# A nanobody against Si:ch211-66k16.27: reading the interface one side chain at a time

The target was Si:ch211-66k16.27, a protein from the fish group Otomorpha, and the sequence used may represent just one domain of it. The site was a largely helical surface with short connecting loops. The binder was a 124-residue nanobody (VHH), numbered here sequentially along the chain rather than by an antibody scheme.

Target sequence: ATFSLREKAQFVDKNYAALIQKVSSVMAIADELKNKGMIHEEKYSEIRAEQTNQGKMRMLFEALNSGGDRVKNDFYYALRDHEPYLFKDLGT

Starting nanobody: QVQLQESGGGLVQTGGSLRLSCKASGRSFSIYAMAWSRQAPGKQREFVASINWSGDDTYYSGSVKGRFTVSRDNAKETVYLQMNDLKPEDSAVYYCAAALINFPASSEEYYGYWGRGTQVTVSS

Folding the sequences together gives this model.
Amino acid sequence: ATFSLREKAQFVDKNYAALIQKVSSVMAIADELKNKGMIHEEKYSEIRAEQTNQGKMRMLFEALNSGGDRVKNDFYYALRDHEPYLFKDLGT
Amino acid sequence: QVQLQESGGGLVQTGGSLRLSCKASGRSFSIYAMAWSRQAPGKQREFVASINWSGDDTYYSGSVKGRFTVSRDNAKETVYLQMNDLKPEDSAVYYCAAALINFPASSEEYYGYWGRGTQVTVSS
């Protein structure tokens, strides 16, 4: 069975620490979300300005948390597409 | 982190008017999209109105369109809901919400930051 909207958002929340430490394609994911209107341009610029993947990912989580379940769902799919091995590893 | 505090609720007669305020504290109010939702006893929370960061684009649910107006004052870090021609079915707790999205989303699942609510009661 497929995950619901809420379950996908919970997957993202549950994996906060792992995502901070392991996502390397942060800007590819952020580009996709910005293109869909899911993060404000100034927040995107703050993400881009961060010097490490960890800092970028912490800043991206601020946007995800503000955007509720729907924005976390878009992140879920972007993560799957840009970080397929990490996504598989974090899933069951 | 942004904290939201609603005010301006109260008791009002059918046909009357009320203005709600939502004061934001925290960084960067001027880049948040803002929304109002409401929840009557025993009902699911429902979307009421939203406004983008600059205030130039808004969205209203069909049940309030033409009667309610959402606006914002970025200098005061406050969003408003002007409610006119109130009806008993508008009685609810009204919640303010915020998100770092760049459009006035018309659905509650786009908003992650929520206030504590303010009660509006419309008597017949």
């Amino acid at each position: 069975a497929t995950f619901s909207l809420r379950e996908k958002a919970q997957f993202v929340d549950k994996n906060y620490a792992a995502l901070i430490q392991k996502v390397s394609s942060v800007m590819a994911i952020a580009d996709e979300l910005k293109n869909k209107g899911m993060i404000h341009e100034e927040k995107y610029s703050e993400i881009r300005a961060e010097q490490t993947n960890q800092g970028k990912m912490r800043m991206l989580f601020e946007a995800l948390n503000s955007g509720g379940d729907r924005v976390k769902n878009d992140f879920y799919y972007a993560l799957r597409d840009h970080e397929p091995y990490l996504f598989k590893d974090l899933g069951t | 982190q942004v904290q939201l505090q609603e005010s301006g609720g109260g008791l009002v007669q059918t046909g009357g008017s009320l203005r709600l305020s939502c004061k934001a504290s925290g960084r960067s109010f001027s880049i948040y999209a803002m929304a109002w939702s409401r929840q009557a006893p025993g009902k699911q929370r429902e979307f009421v109105a939203s406004i983008n960061w600059s205030g130039d684009d808004t969205y209203y649910s069909g049940s309030v369109k033409g009667r309610f107006t959402v606006s914002r004052d970025n200098a005061k870090e406050t969003v408003y809901l002007q409610m006119n021609d109130l009806k008993p079915e508008d009685s609810a707790v009204y919640y303010c919400a915020a998100a770092l999205i760049n459009f006035p989303a018309s659905s509650e699942e786009y908003y992650g930051y929520w206030g504590r609510g303010t009660q509006v009661t419309v008597s017949s």

Every structure and every verdict on binding below came from computation, and none from measurement.

On the target, the site took in the G37–H40 loop, the helix carrying E42 and K43, the stretch from E62 to V71, and L5. The nanobody reached it mostly through CDR3, while I31 of CDR1 and W53 of CDR2 rested against target H40. A script chose the changes, making each candidate from the running best.

## CDR3 near target K43, S66 and R70

The first candidate was L100F. The binder's L100 lay against target K43 and S66, with its backbone hydrogen-bonded to S66 and to the backbone of H40. The modelled interface deteriorated. Phenylalanine kept those interactions and also reached E62 and A63, so touching more of the target was no guarantee of improvement. A rigid ring may have fitted awkwardly between these helical residues.

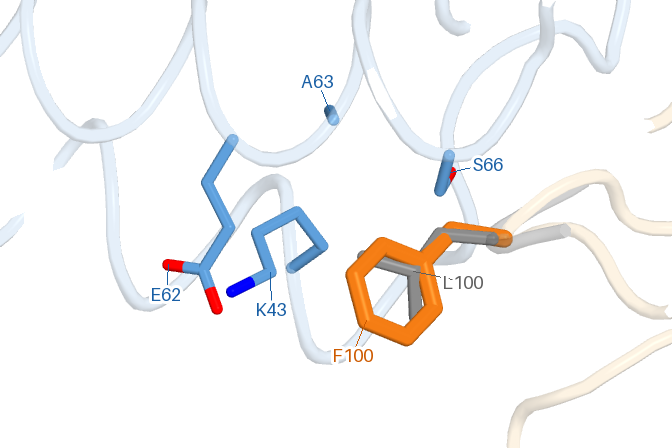
L100F beside target K43, E62, A63 and S66, with the old side chain in gray, the new one in orange and target residues in blue. Dashes in these pictures mark polar contacts in a single prediction; the text counts only contacts that most of the models share.

L100M replaced the same leucine, between target K43 and S66, with an unbranched chain. This candidate was predicted to bind better and became the running best. Methionine had the same partners and hydrogen bonds as leucine, so the contacts alone did not explain the gain. Its flexibility may have let it settle more comfortably than either branched leucine or flat phenylalanine.

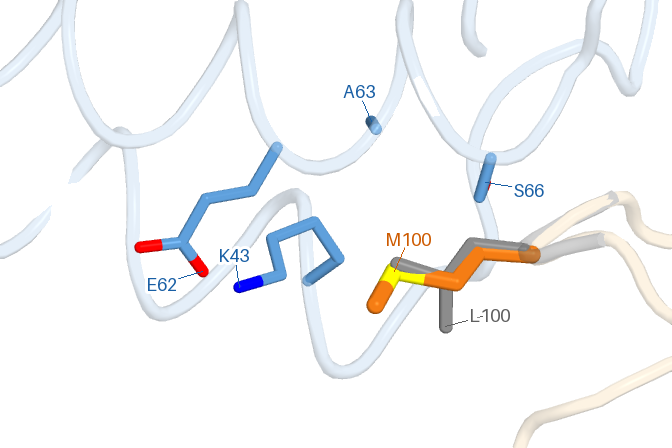
L100M with target K43, E62, A63 and S66.

Y110A cut back a binder tyrosine that rested on target M38 and R70. Predicted binding was reduced. Alanine still touched R70 but no longer reached M38, and the neighbouring binder residue E109 lost its salt bridge to R70. The ring had probably both covered the methionine and helped position the arginine.

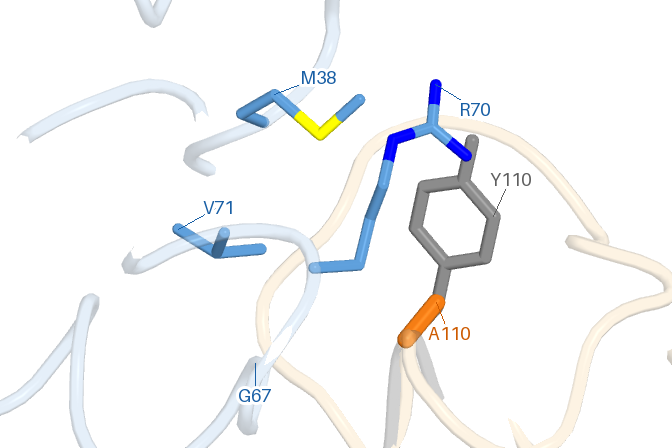
Y110A with target M38, G67, R70 and V71.

E109D shortened that neighbouring acid by one carbon. The glutamate touched target L5, formed the salt bridge with R70, and made backbone-to-backbone hydrogen bonds with D69 and R70. Predicted binding was essentially unchanged, and the running best kept E109. Aspartate gave up the salt bridge but retained the L5 contact and the backbone bonds. This suggested that the charge pair contributed little, and that its loss was unlikely to be the main problem with Y110A.

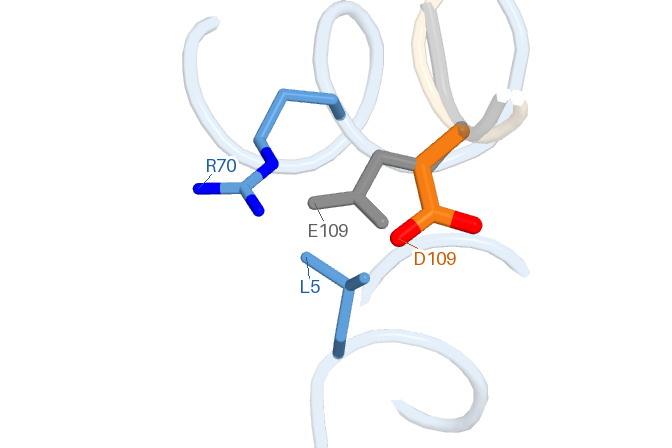
E109D with target L5 and R70.

With Y110L, the tyrosine on target M38 and R70 gave way to a medium-sized aliphatic residue. It came out behind in the prediction. Leucine touched both partners, although the E109 salt bridge again disappeared. Reaching M38 was therefore not enough, and the broad aromatic face, which can lie along both methionine and arginine side chains, may have been what mattered.

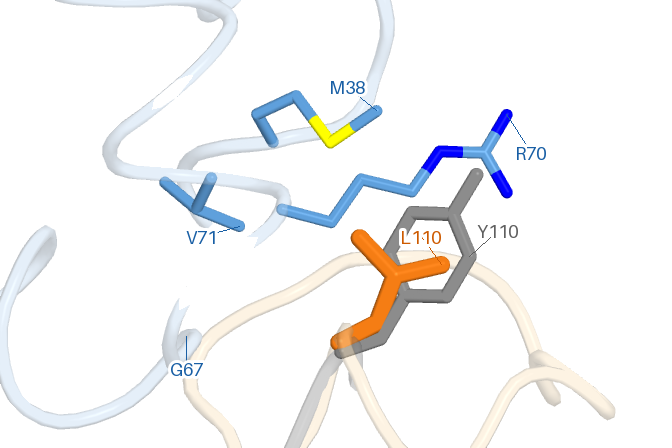
Y110L with target M38, G67, R70 and V71.

## The G37–H40 loop and the flanks of the site

N102S changed a binder residue facing the target loop. In the running best, the asparagine leaned on G37 and H40, shared a backbone-to-backbone hydrogen bond with G37, and bonded through its side chain to the backbone of I39. The modelled interaction got stronger, and this candidate, carrying M100 and S102, became the running best.

Serine kept the backbone bond but dropped the packing contacts, and its hydroxyl bonded to the backbone of G37 instead of I39. Glycine leaves its main chain exposed, so a short polar side chain may have reached it with less crowding.

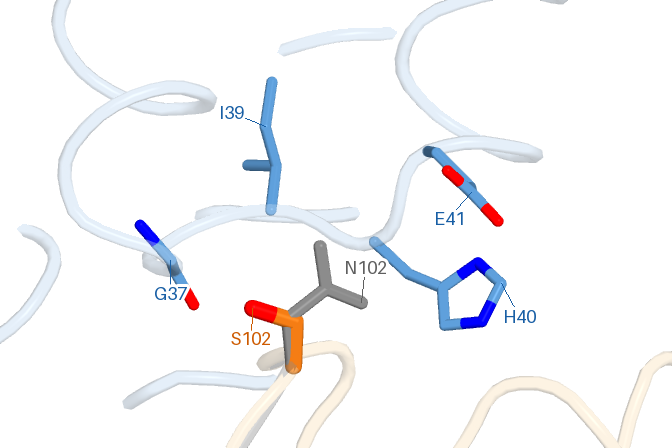
N102S with target G37, I39, H40 and E41.

In CDR2, W53Y swapped the tryptophan lying against target H40 for a smaller aromatic. The prediction came out about level, so W53 stayed. Tyrosine lay against the same histidine, and either ring appeared able to supply this contact.

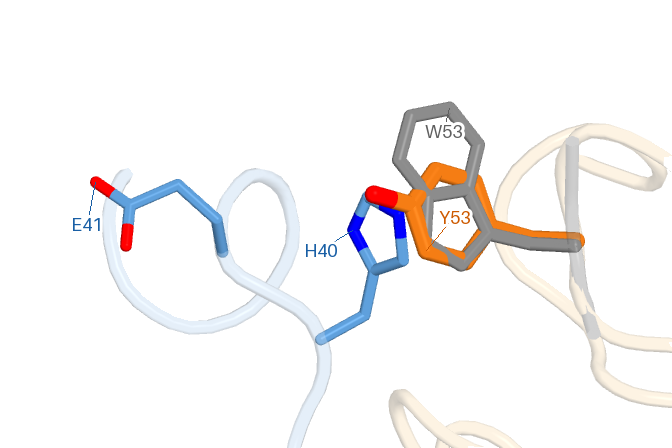
W53Y with target H40 and E41.

Y110R put a long, positively charged side chain in place of the ring on target M38 and R70. This candidate was predicted to bind far worse. It yielded no reliable bound arrangement, so its contacts could not be read. Losing the ring while bringing a positive charge next to R70 was a plausible cause.

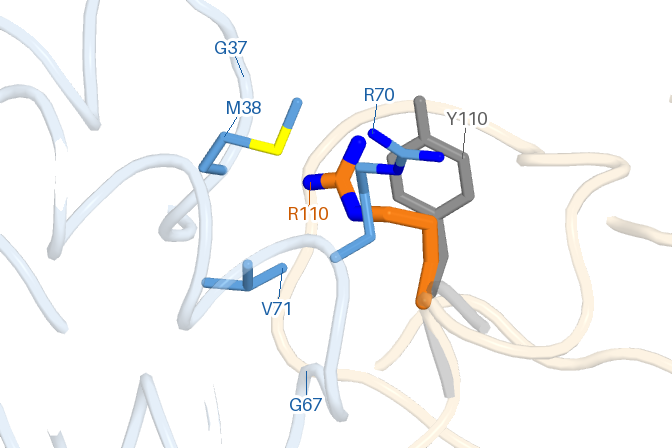
Y110R laid onto the earlier design's pose, with target G37, M38, G67, R70 and V71.

Y113R made the same substitution farther along CDR3, where the binder's tyrosine covered target N65 and S66. Here the modelled interface deteriorated. Arginine kept only S66, and the binder's M100 lost its packing against that serine. A new backbone hydrogen bond between binder Y110 and target G68 did not compensate. These shifts suggested that the flat ring had helped seat the surrounding part of CDR3.

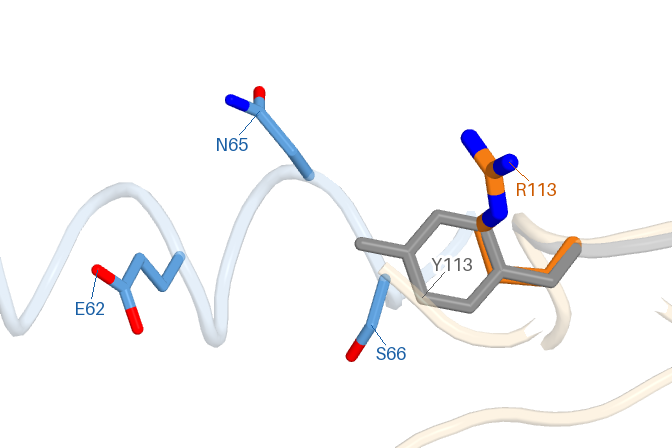
Y113R with target E62, N65 and S66.

F103W enlarged the binder ring that sat on target G37 and M38. Predicted binding was reduced. Tryptophan touched the same residues, and binder S102 even gained packing against G37, so the contacts offered no clear explanation. The shape of phenylalanine may simply have matched this loop more closely.

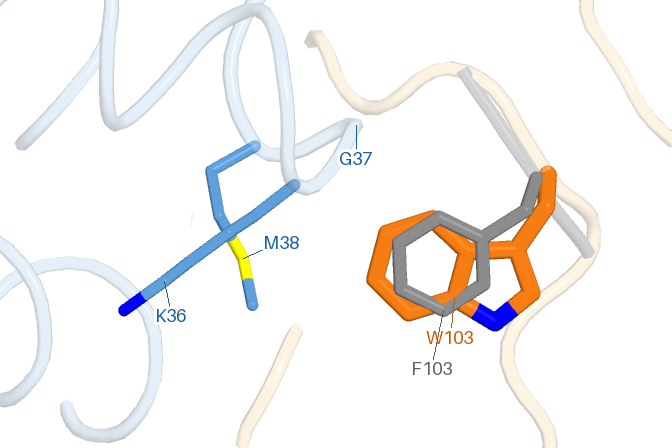
F103W with target K36, G37 and M38.

## CDR3 along target M38 and S66–R70

Y110V placed a short, branched side chain where the tyrosine met target M38 and R70. The modelled interaction got weaker. Valine retained R70 and gained a backbone-to-backbone hydrogen bond with G68, but lost M38. As with Y113R, the G68 bond appeared in a candidate that fell behind, and it seemed a poor substitute for an aromatic ring.

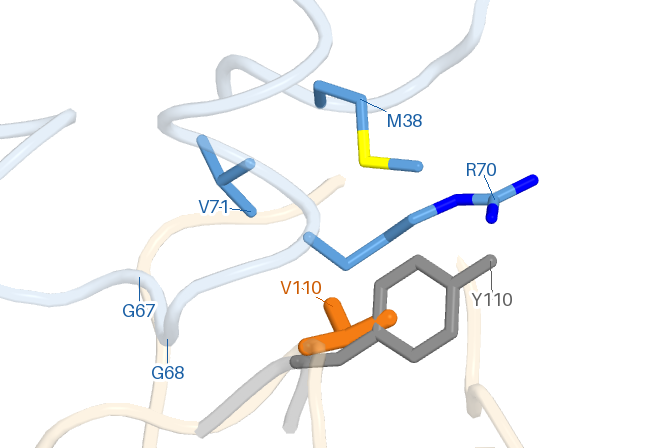
Y110V with target M38, G67, G68, R70 and V71.

G112N added a side chain to a binder glycine whose backbone was hydrogen-bonded to that of target S66. Predicted binding fell sharply, and the complex could not be modelled with confidence. Glycine permits close approach and backbone angles that other residues find difficult, and asparagine may have compromised either.

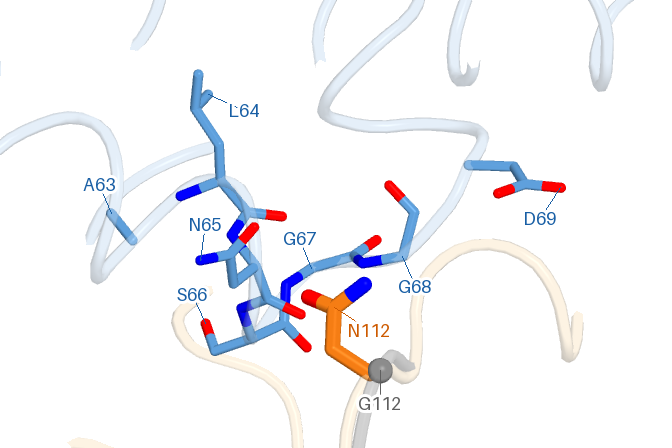
G112N laid onto the earlier design's pose, with target A63, L64, N65, S66, G67, G68 and D69.

A99L enlarged a binder alanine that only grazed target S66 and G67. The candidate came out far behind in the prediction, with no trustworthy placement on the target. The light contact had apparently not meant spare room. Leucine may have collided with the target or disturbed the base of CDR3.

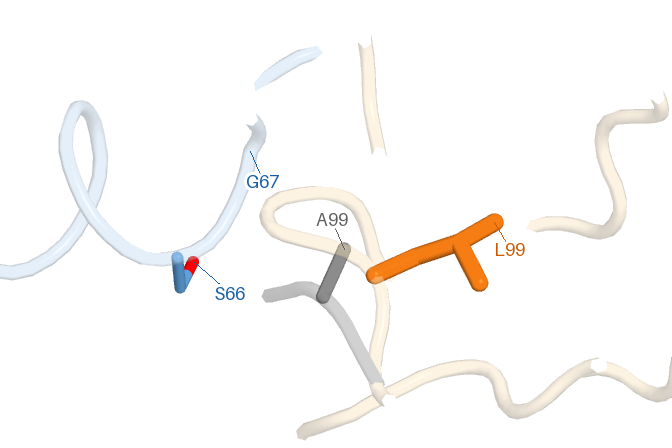
A99L laid onto the earlier design's pose, with target S66 and G67.

Y110D offered an acid in place of the tyrosine on target M38 and R70. It was predicted to bind much worse. Aspartate touched R70 without forming a salt bridge, M38 was lost, and binder Y113 slipped off target N65. A nearby opposite charge did not rescue the change, perhaps because a small, strongly hydrated group was a poor replacement for a ring against methionine.

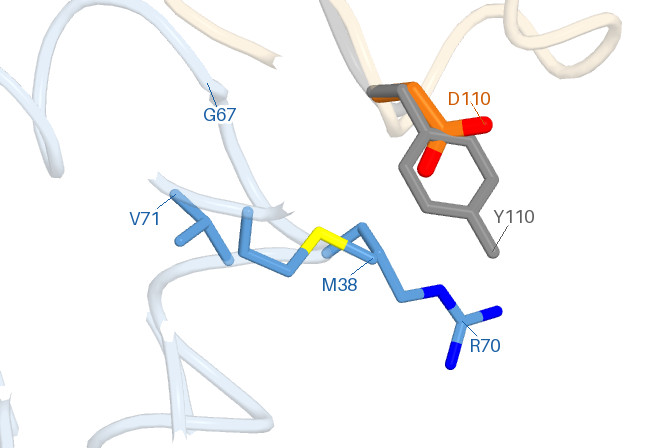
Y110D with target M38, G67, R70 and V71.

F103I exchanged the ring on target G37 and M38 for a branched aliphatic group. The modelled interface deteriorated. Isoleucine held on to M38 but no longer covered G37. Together with F103W, this suggested a preference for a flat side chain of about phenylalanine's size.

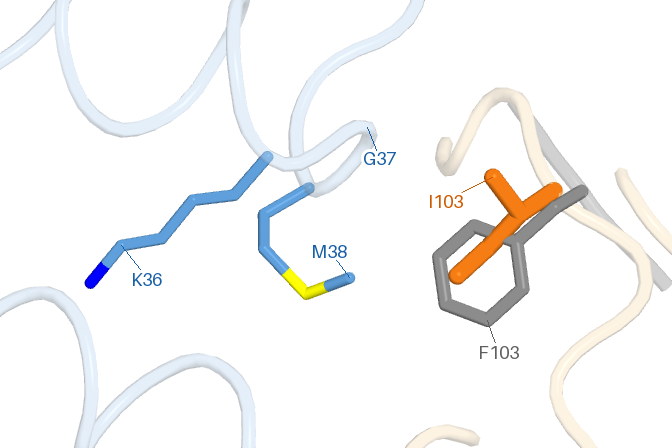
F103I with target K36, G37 and M38.

Y111N altered a binder tyrosine that made only glancing contact with target S66, G67 and G68. The modelled interaction got much weaker, and no dependable binding pose emerged. So little direct contact could hardly explain the loss. The tyrosine may instead have supported the shape of CDR3 from within the nanobody.

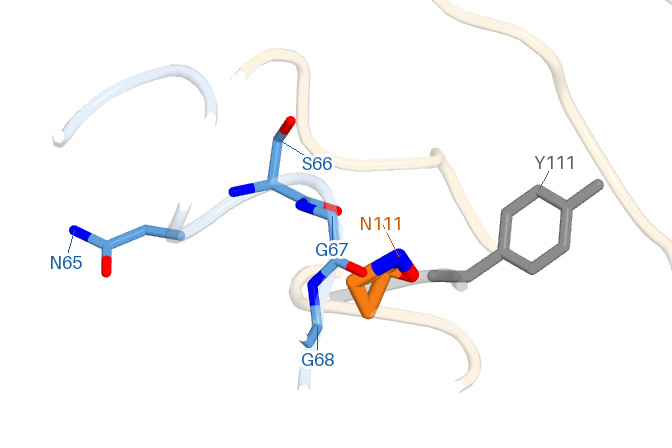
Y111N laid onto the earlier design's pose, with target N65, S66, G67 and G68.

Y110I tried leucine's isomer in place of the ring on target M38 and R70. Predicted binding was greatly reduced, and the model gave no credible docked position. Why isoleucine fared so much worse than both leucine and valine was unclear, since it shares its size with one and its branching with the other. Like every replacement tried here, it lacked the aromatic ring.

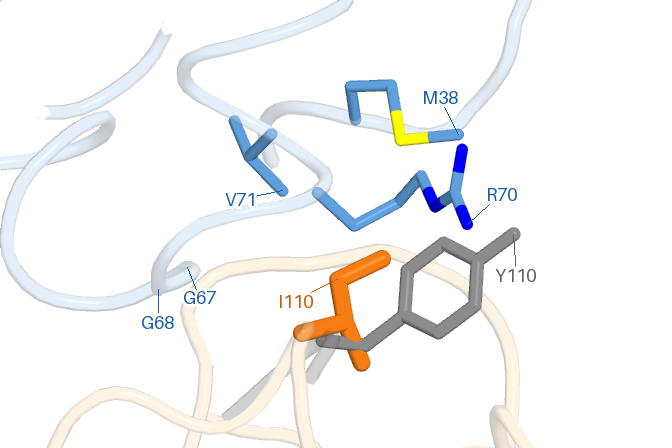
Y110I laid onto the earlier design's pose, with target M38, G67, G68, R70 and V71.

## The whole interface

The best design overall carried L100M and N102S. It was predicted to bind far better than the starting nanobody, and its interface was modelled with confidence. In that model, binder M100 touched target A63 as well as K43 and S66. Binder R27 sat near the like-charged target K43, a possible repulsion that no candidate tested.

Final nanobody: QVQLQESGGGLVQTGGSLRLSCKASGRSFSIYAMAWSRQAPGKQREFVASINWSGDDTYYSGSVKGRFTVSRDNAKETVYLQMNDLKPEDSAVYYCAAAMISFPASSEEYYGYWGRGTQVTVSS

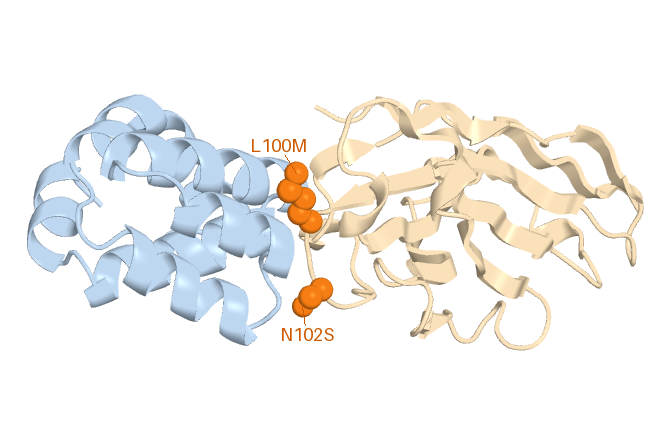
The whole final complex, with the target in pale blue, the binder in pale orange and the side chains that differ from the start as orange spheres.

The predictions favored a CDR3 that followed the target's backbone closely, with hydrogen bonds from binder positions 100, 102, 109 and 112. At 100 they preferred flexible methionine against target K43 and S66, and at 102 a small hydroxyl beside target G37. Aromatic side chains covered the surrounding surface: binder F103 on G37 and M38, Y110 on M38 and R70, and Y113 on N65 and S66. There was some latitude at 53, where tryptophan or tyrosine served, and at 109, where either acid did.

What the predictions disfavored was added bulk at binder A99 or G112, a ring at 100, and a larger or aliphatic residue at 103. They also penalized every attempt to remove the tyrosine at 110, 111 or 113, even at 111, where it scarcely met the target.